The target is an AbrB family transcriptional regulator from Marinoscillum, possibly just one domain of it. The site is a surface made mostly of β-strands, with hydrophobic side chains alongside several charged ones, and the binder is a 126-residue nanobody.

Target sequence: MAKRLVRILPEKIADHFQGDQYLSFVSHDATVTLATPLSLKSDTLKVKNTKGHILHLPLAQLDEIWAEVKAE

Starting nanobody: QVQLVESGGGLVQAGGSLRLSCAASGRTSSIYFMGWFRQAQGKEREFVATISWASASAYYTNSVKGRFTISRDDATNTVYLQMNSLKPEDTAIYYCAAITEMSNLDLTKAGDYDYWGQGTQVTVSS

The predicted pose of the binder on its target:
């Protein structure tokens, strides 16, 4: 099954709160967090990582957000 | 499953420039990041630069910022490292590396890259 990445603009992140999909959050410090976005409050994302931990990611520290989609 | 082939290394005088290329082949649709590490004689392999395959966001080690530029051509699955203002301390074997599984990553850690090229020698004479 082929796959590709689709960029999620920060202003569109709320469209992904109802899904169980993991997104990739690439941060200014050259780290990548794989997590499901839960909510956005005061420009800080609440996310749940692959280990079930709740993390808070300030949008100002993110370079890019990606979703993996099924290519057809 | 992915093969990486570096080219463009050589001998150059201090202050000079070189451009390294890394061509990826095989299952290249799974590449998320490609980048460069280097290893000087007697030292551990160290991070130089990496680029997001999807967005072209680039990350650099501090000692090369402003001198080195990483870029990509996704039509040919090739990453370039333009190295300007070269110094003798840039002398090393330069390795191309790729990440093909998205996960929790530290892009500066060699252990998070799952494919590697064979390396190309860069020698900067004083």
């Amino acid at each position: 099954m082929a796959k590709r990445l689709v960029r999620i603009l920060p202003e569109k992140i709320a469209d992904h709160f109802q899904g169980d999909q993991y997104l990739s959050f690439v941060s200014h410090d050259a780290t990548v967090t794989l997590a499901t976005p839960l909510s956005l409050k005061s420009d800080t994302l609440k996310v749940k990582n692959t280990k079930g931990h709740i993390l808070h990611l300030p949008l100002a520290q993110l370079d890019e957000i990606w979703a993996e989609v099924k290519a057809e | 499953q992915v093969q990486l082939v570096e080219s463009g290394g050589g001998l150059v005088q201090a202050g000079g420039s070189l451009r390294l290329s890394c061509a990826a082949s095989g299952r290249t649709s799974s590449i998320y990041f490609m980048g460069w590490f280097r290893q000087a004689q007697g030292k551990e392999r160290e991070f130089v630069a990496t680029i997001s395959w999807a967005s072209a966001s680039a990350y650099y080690t501090n000692s090369v910022k402003g001198r080195f530029t990483i870029s990509r051509d996704d039509a040919t699955n090739t990453v370039y490292l333009q190295m300007n203002s070269l110094k003798p301390e840039d002398t090393a074997i330069y390795y191309c590396a790729a990440i093909t599984e998205m996960s929790n990553l530290d892009l500066t850690k060699a252990g998070d890259y799952d494919y590697w090229g064979q390396g190309t020698q860069v020698t900067v004479s004083s």

Numbering runs sequentially along each chain, not by an antibody scheme. Nothing here is measured in a lab: the structures are predicted, and each effect is called from a computed assessment of the interface.

At the start, the binder's CDR1 lies against target Leu5, Val26 and Val32 and reaches Glu68. CDR2 hydrogen-bonds to target Asp63 and Glu64, while CDR3 pairs backbone to backbone with target Ala30 and Val32. Each step changes the binder and is compared with the running best.

## Step 1: position 103

Serine 103 to tyrosine changes a CDR3 residue that only grazes target Val32 and Leu34. This is predicted to be deleterious. The variant has no reliable docked structure, perhaps because a large ring is hard to accommodate here. The starting design remains the running best.

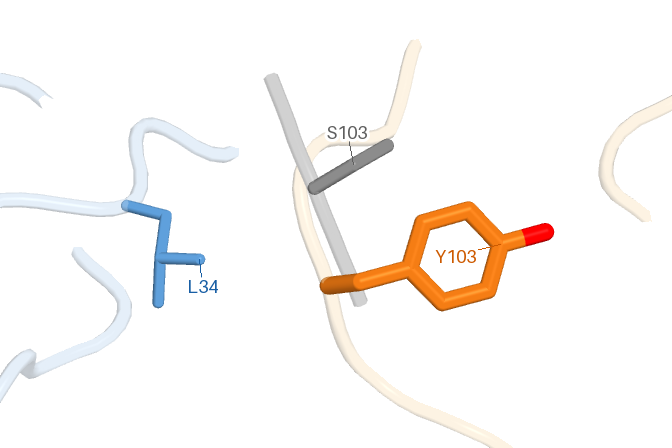
Serine 103 to tyrosine near target Leu34, with the old side chain gray, the new one orange and target residues blue. Only one of the repeated predictions is pictured each time, with dashes for its possible hydrogen bonds; some don't hold up in repeat predictions, and the text doesn't count them.

## Step 2: position 32

In CDR1, tyrosine 32 to phenylalanine removes the hydroxyl from a residue that rests on target Leu5 and hydrogen-bonds to Glu68. The prediction is neutral, so Tyr32 stays. The phenylalanine contacts target Leu5, Ser24, Val32 and Trp66, and this broader packing may offset the lost hydrogen bond.

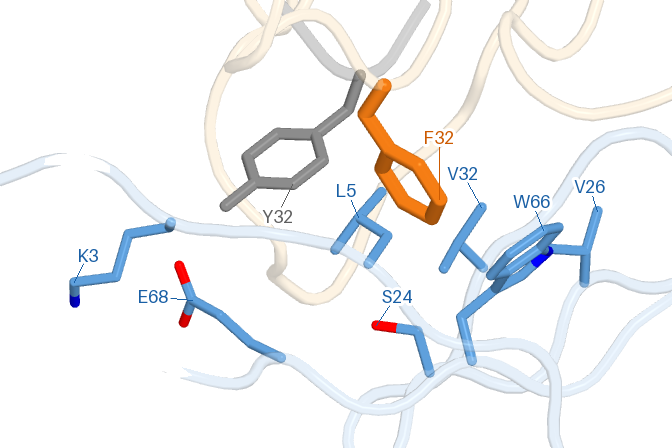
Tyrosine 32 to phenylalanine among target Lys3, Leu5, Ser24, Val26, Val32, Trp66 and Glu68.

## Step 3: position 103

Serine 103 to alanine takes the hydroxyl off the residue at the edge of target Val32 and Leu34. The change is predicted to be beneficial, and Ala103 joins the running best. Its own contacts remain marginal, but neighboring Met102 now packs against target Glu68. A methyl group may suit these hydrophobic surroundings better, or the loop may settle differently.

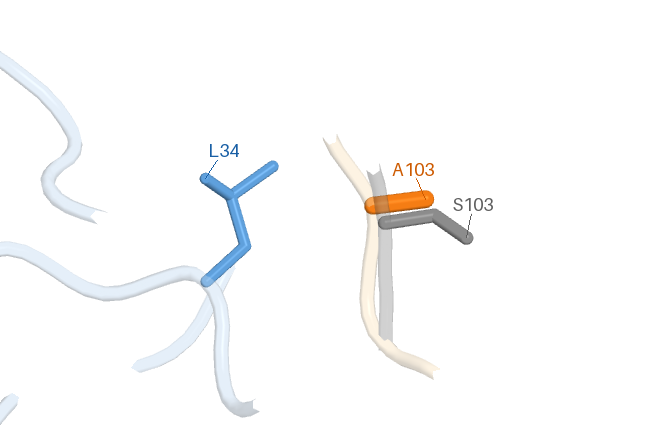
Serine 103 to alanine beside target Leu34.

## Step 4: position 33

Phenylalanine 33 to glycine deletes a CDR1 ring that sits on target Val26 and Val32. The predicted effect is strongly deleterious, and Phe33 stays. No convincing complex emerges. Glycine probably leaves the two valines uncovered, and its flexibility may also loosen the loop.

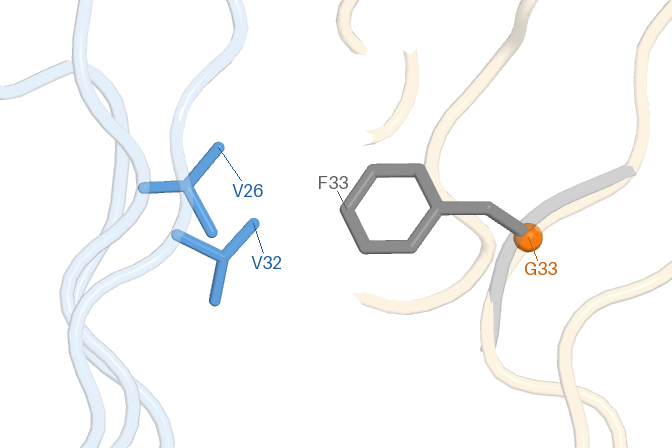
Phenylalanine 33 to glycine, overlaid on the earlier design's pose, with target Val26 and Val32.

## Step 5: position 32

Tyrosine 32 to asparagine puts a small amide in place of the ring, which in the running best leans on target Leu5. It is predicted to be deleterious and is dropped. Asn32 hydrogen-bonds to target Lys3 and touches Trp66, and the binder's Ser30 backbone also bonds to Lys3, but the Leu5 contact goes. Since phenylalanine is tolerated, aromatic packing seems worth more here than these new polar contacts.

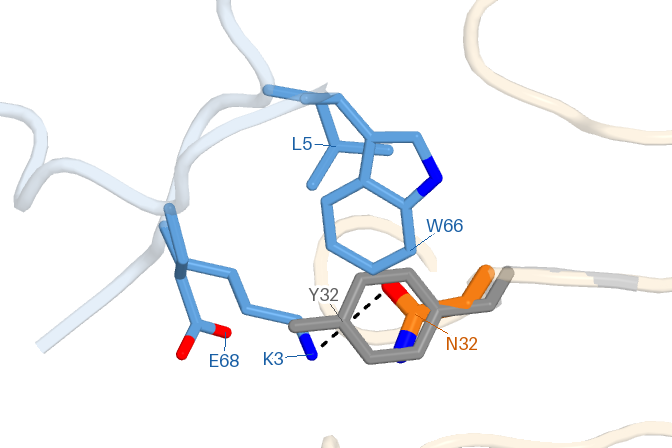
Tyrosine 32 to asparagine with target Lys3, Leu5, Trp66 and Glu68.

## Step 6: positions 29, 57 and 103

This step combines serine 29 to alanine, serine 57 to aspartate and alanine 103 to valine. Ser29 in CDR1 brushes target Lys3, Ser57 in CDR2 hydrogen-bonds to Glu64, and Ala103 skims Val32 and Leu34. The set is predicted to be strongly deleterious, and none of it is kept. The binder cannot be placed with confidence. Aspartate next to the acidic Glu64 is a plausible culprit, but the three effects cannot be separated.

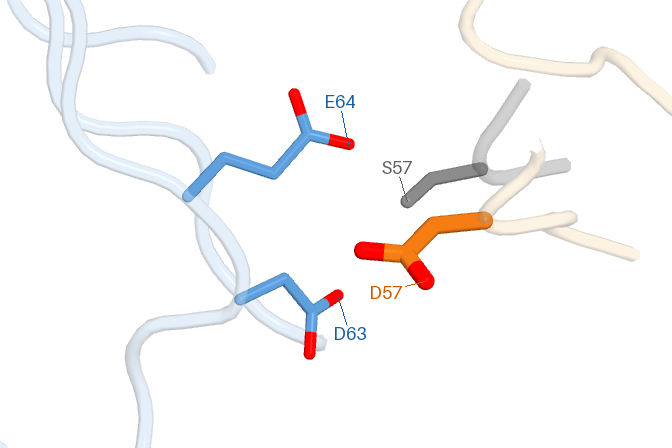
Serine 57 to aspartate near target Asp63 and Glu64.

## Step 7: position 57

Serine 57 to alanine removes the hydroxyl that bonds to target Glu64. This is predicted to be neutral, and the running best keeps Ser57. Alanine makes only faint contact with the glutamate. That hydrogen bond looks dispensable in this design, possibly because the binder's Ser52 and Ser55 also serve Glu64.

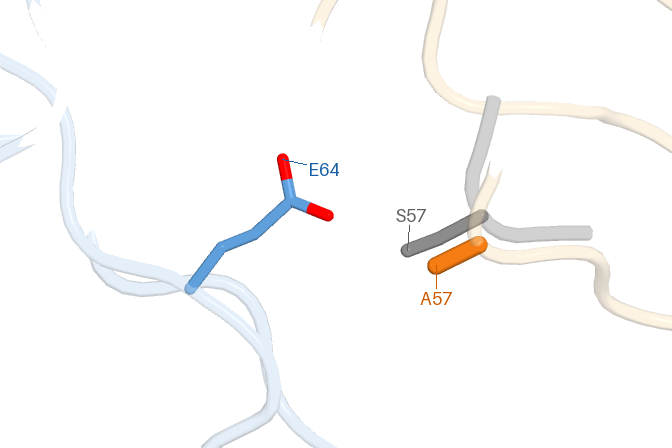
Serine 57 to alanine beside target Glu64.

## Step 8: position 105

Leucine 105 to phenylalanine enlarges a CDR3 residue that both packs against target Val32 and shares a backbone hydrogen bond with it. The change comes out deleterious in the prediction, so Leu105 stays. Phe105 retains both interactions, which leaves the decline unexplained by contacts. The rigid ring may simply fit less well.

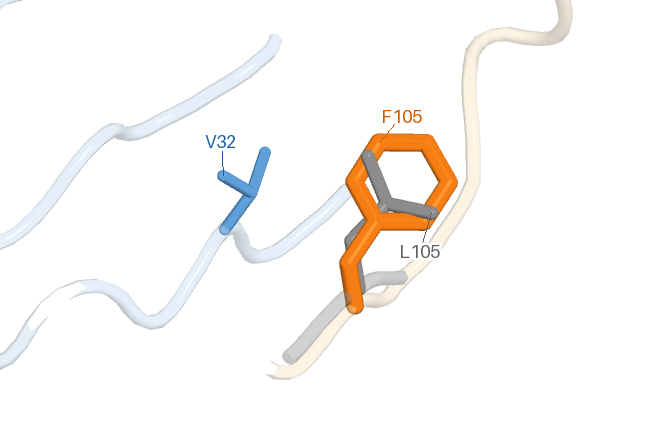
Leucine 105 to phenylalanine against target Val32.

## Step 9: positions 52, 57 and 105

Here the changes are serine 52 to aspartate, serine 57 to valine and leucine 105 to lysine. Both serines hydrogen-bond to target Glu64, and the leucine lies along Val32. Together they are predicted to be strongly deleterious and are discarded. There is no trustworthy pose to inspect. An acid facing Glu64, a branched side chain at 57 or a charge on Val32 could each contribute.

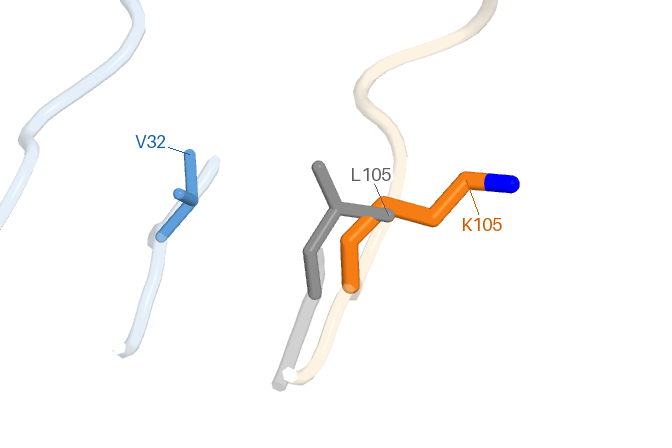
Leucine 105 to lysine, overlaid on the earlier design's pose, with target Val32.

## Step 10: positions 29, 59 and 105

Serine 29 to lysine comes with tyrosine 59 to asparagine and leucine 105 to valine. Ser29 lightly touches target Lys3, and Leu105 covers Val32. Tyr59 in CDR2 spans target Val26, His28 and Ala30 and hydrogen-bonds to Asp63. A strongly deleterious effect is predicted, leaving the running best as it is. The docking is uncertain. Shrinking two packing residues could be costly, as could putting a lysine near Lys3, but none is tested alone.

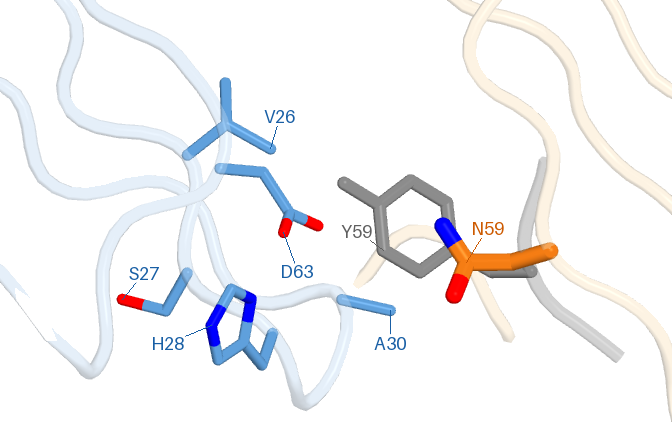
Tyrosine 59 to asparagine with target Val26, Ser27, His28, Ala30 and Asp63.

## Step 11: position 105

Leucine 105 to glutamate puts an acid where the binder packs and pairs with target Val32. This is predicted to be strongly deleterious and is not kept. No dependable binding mode is found. A carboxylate pressed against valine would shed water without gaining a partner, which is a likely reason.

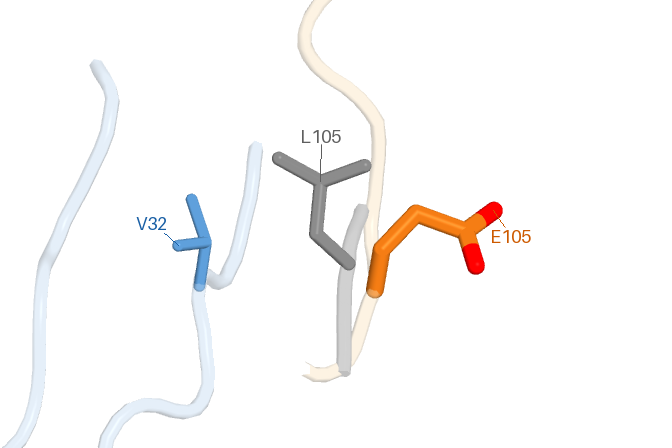
Leucine 105 to glutamate next to target Val32.

## Step 12: positions 29, 55 and 105

This step makes three changes: serine 29 to tryptophan, serine 55 to methionine and leucine 105 to asparagine. The old residues respectively graze target Lys3, hydrogen-bond to Glu64 and lie along Val32. The combination is predicted to be beneficial, and all three enter the running best.

Trp29 covers target Met1, Ala2 and Lys3, Met55 packs against Arg7 and Glu64, and Asn105 keeps both interactions with Val32. The binder's Tyr32 gains packing and a hydrogen bond with target Lys3, and the Ser57 backbone bonds to Glu64, while Met102 leaves target Ser24. Added contact surface may explain the gain, though this step alone cannot assign credit.

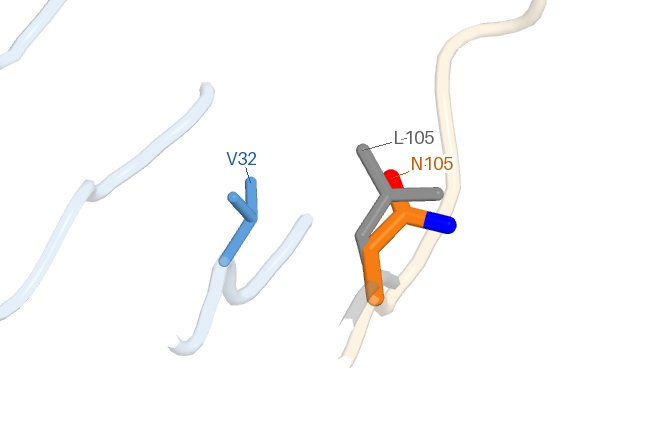
Leucine 105 to asparagine against target Val32.

## Step 13: position 29

Tryptophan 29 to serine restores the original residue in place of the ring on target Met1, Ala2 and Lys3. The predicted effect is neutral, and Trp29 remains in the running best. Serine again just brushes Lys3. The tryptophan's contacts apparently add little, perhaps because a chain terminus is a mobile surface to pack against.

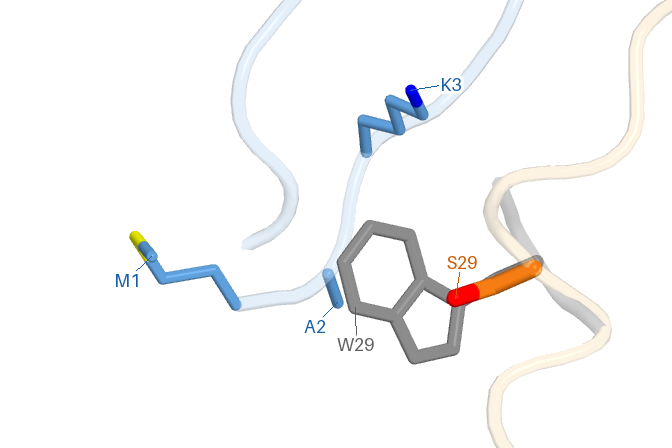
Tryptophan 29 to serine with target Met1, Ala2 and Lys3.

## Step 14: positions 32, 59 and 103

The changes are tyrosine 32 to serine, tyrosine 59 to phenylalanine and alanine 103 to arginine. Tyr32 now hydrogen-bonds to target Lys3 and Glu68 and packs against Lys3, Leu5 and Trp66. Tyr59 covers Val26, His28 and Ala30 and bonds to Asp63, while Ala103 skims Val32 and Leu34.

The trio is predicted to be deleterious and is set aside. Ser32 keeps only Trp66, Phe59 keeps its packing but loses the Asp63 bond, and Arg103 still hardly touches the target. Losing the ring at 32 would fit step 5, but the other changes may share the blame.

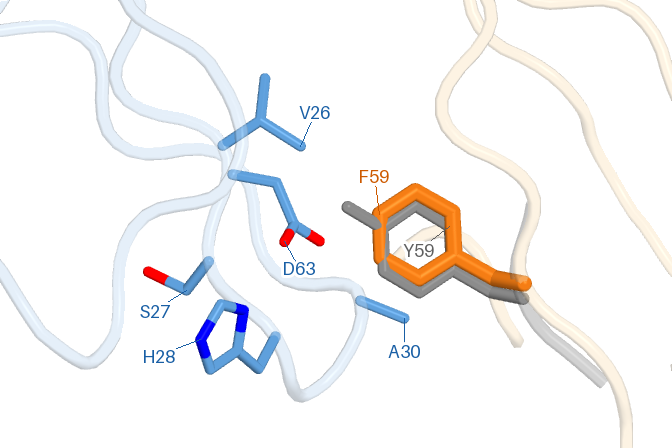
Tyrosine 59 to phenylalanine with target Val26, Ser27, His28, Ala30 and Asp63.

## Step 15: position 55

Methionine 55 to serine reverts the CDR2 residue lying against target Arg7 and Glu64. It is predicted to be strongly deleterious, so Met55 stays. Serine regains its hydrogen bond to Glu64, and binder Met102 returns to target Ser24. However, binder Ala54 loses target Leu5, and Ser57 loses its packing and backbone bond with Glu64.

Methionine probably lies along the nonpolar stems of the two charged side chains and helps seat the whole loop. This points to Met55 as the main contributor in step 12.

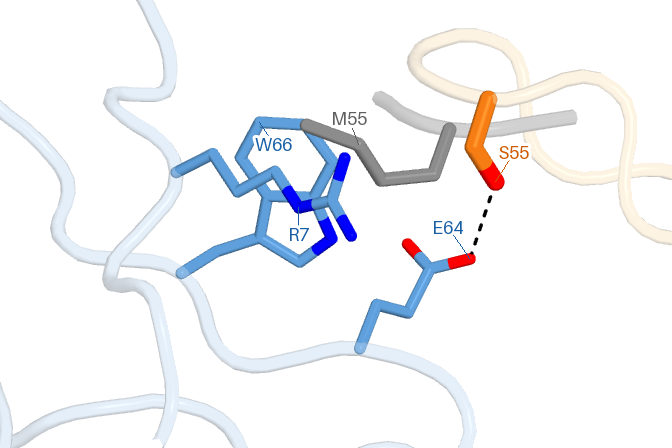
Methionine 55 to serine with target Arg7, Glu64 and Trp66.

## Step 16: position 57

Serine 57 to asparagine enlarges a residue that now packs against target Glu64 and bonds to it through both backbone and side chain. The prediction is deleterious, and Ser57 is retained. Asn57 keeps only a side-chain hydrogen bond. Binder Met55 gains target Trp66 and Met102 gains Ser24, but Trp29 loses Lys3, Tyr32 loses Trp66 and Ala54 loses Leu5. Given that alanine is tolerated in step 7, the extra bulk may be nudging the binder out of position.

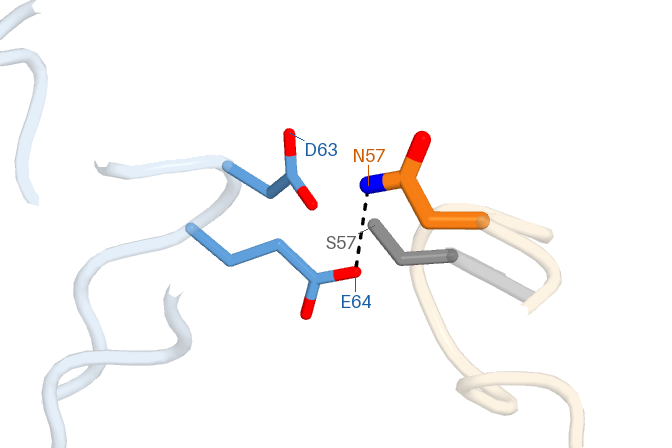
Serine 57 to asparagine near target Asp63 and Glu64.

## Step 17: position 105

Asparagine 105 to leucine restores the original side chain at the residue that packs and pairs with target Val32. The change is predicted to be beneficial and is carried into the running best. Both Val32 interactions persist, binder Tyr59 adds packing against target Asp63, and Trp29 loses Lys3. The contacts say little about why, but leucine is a natural hydrophobic partner for valine. Step 12 apparently gains despite its asparagine.

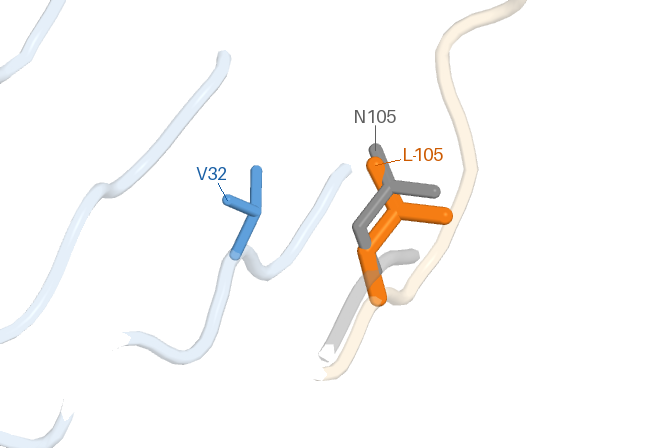
Asparagine 105 to leucine against target Val32.

## The final design

The best design overall carries serine 29 to tryptophan, serine 55 to methionine and serine 103 to alanine. Its interface is confidently modelled and is predicted to be far better than the starting one.

Final sequence: QVQLVESGGGLVQAGGSLRLSCAASGRTWSIYFMGWFRQAQGKEREFVATISWAMASAYYTNSVKGRFTISRDDATNTVYLQMNSLKPEDTAIYYCAAITEMANLDLTKAGDYDYWGQGTQVTVSS

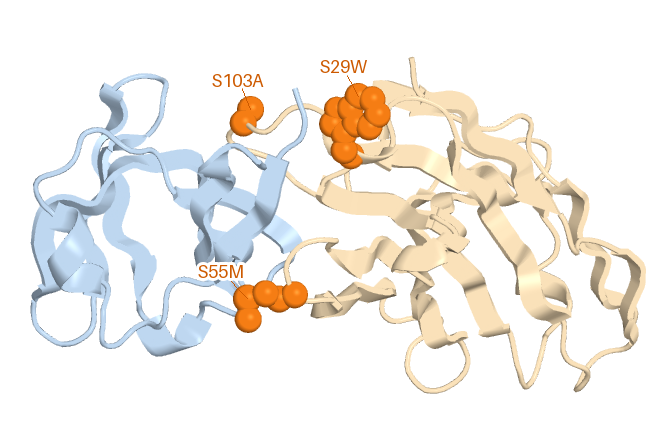
The whole final complex, with the target pale blue, the binder pale orange and side chains that differ from the start as orange spheres.

## What this target wants

The predictions favor hydrophobic cover for the target's strands. On the binder, that means Phe33 over target Val26 and Val32, an aromatic ring at 32 near target Trp66, and leucine at 105, which does better than phenylalanine, asparagine or glutamate. Binder Leu105 and Leu107 also pair with the target backbone, and Asn104 bonds to target Leu34 and Thr50, though positions 104 and 107 are never varied.

In CDR2, the predictions favor methionine at 55 against target Arg7 and Glu64, with a small residue at 57. Ser52 and Tyr59 supply hydrogen bonds to target Glu64 and Asp63, but neither is changed alone. Alanine is the preferred residue tried at 103, while 29 accepts serine or tryptophan.

The modelled results argue against removing the rings at 32 and 33, putting an acid at 105, or adding bulk at 57 or 103. Aspartate facing target Glu64 is also suspect, although that evidence comes only from combined changes.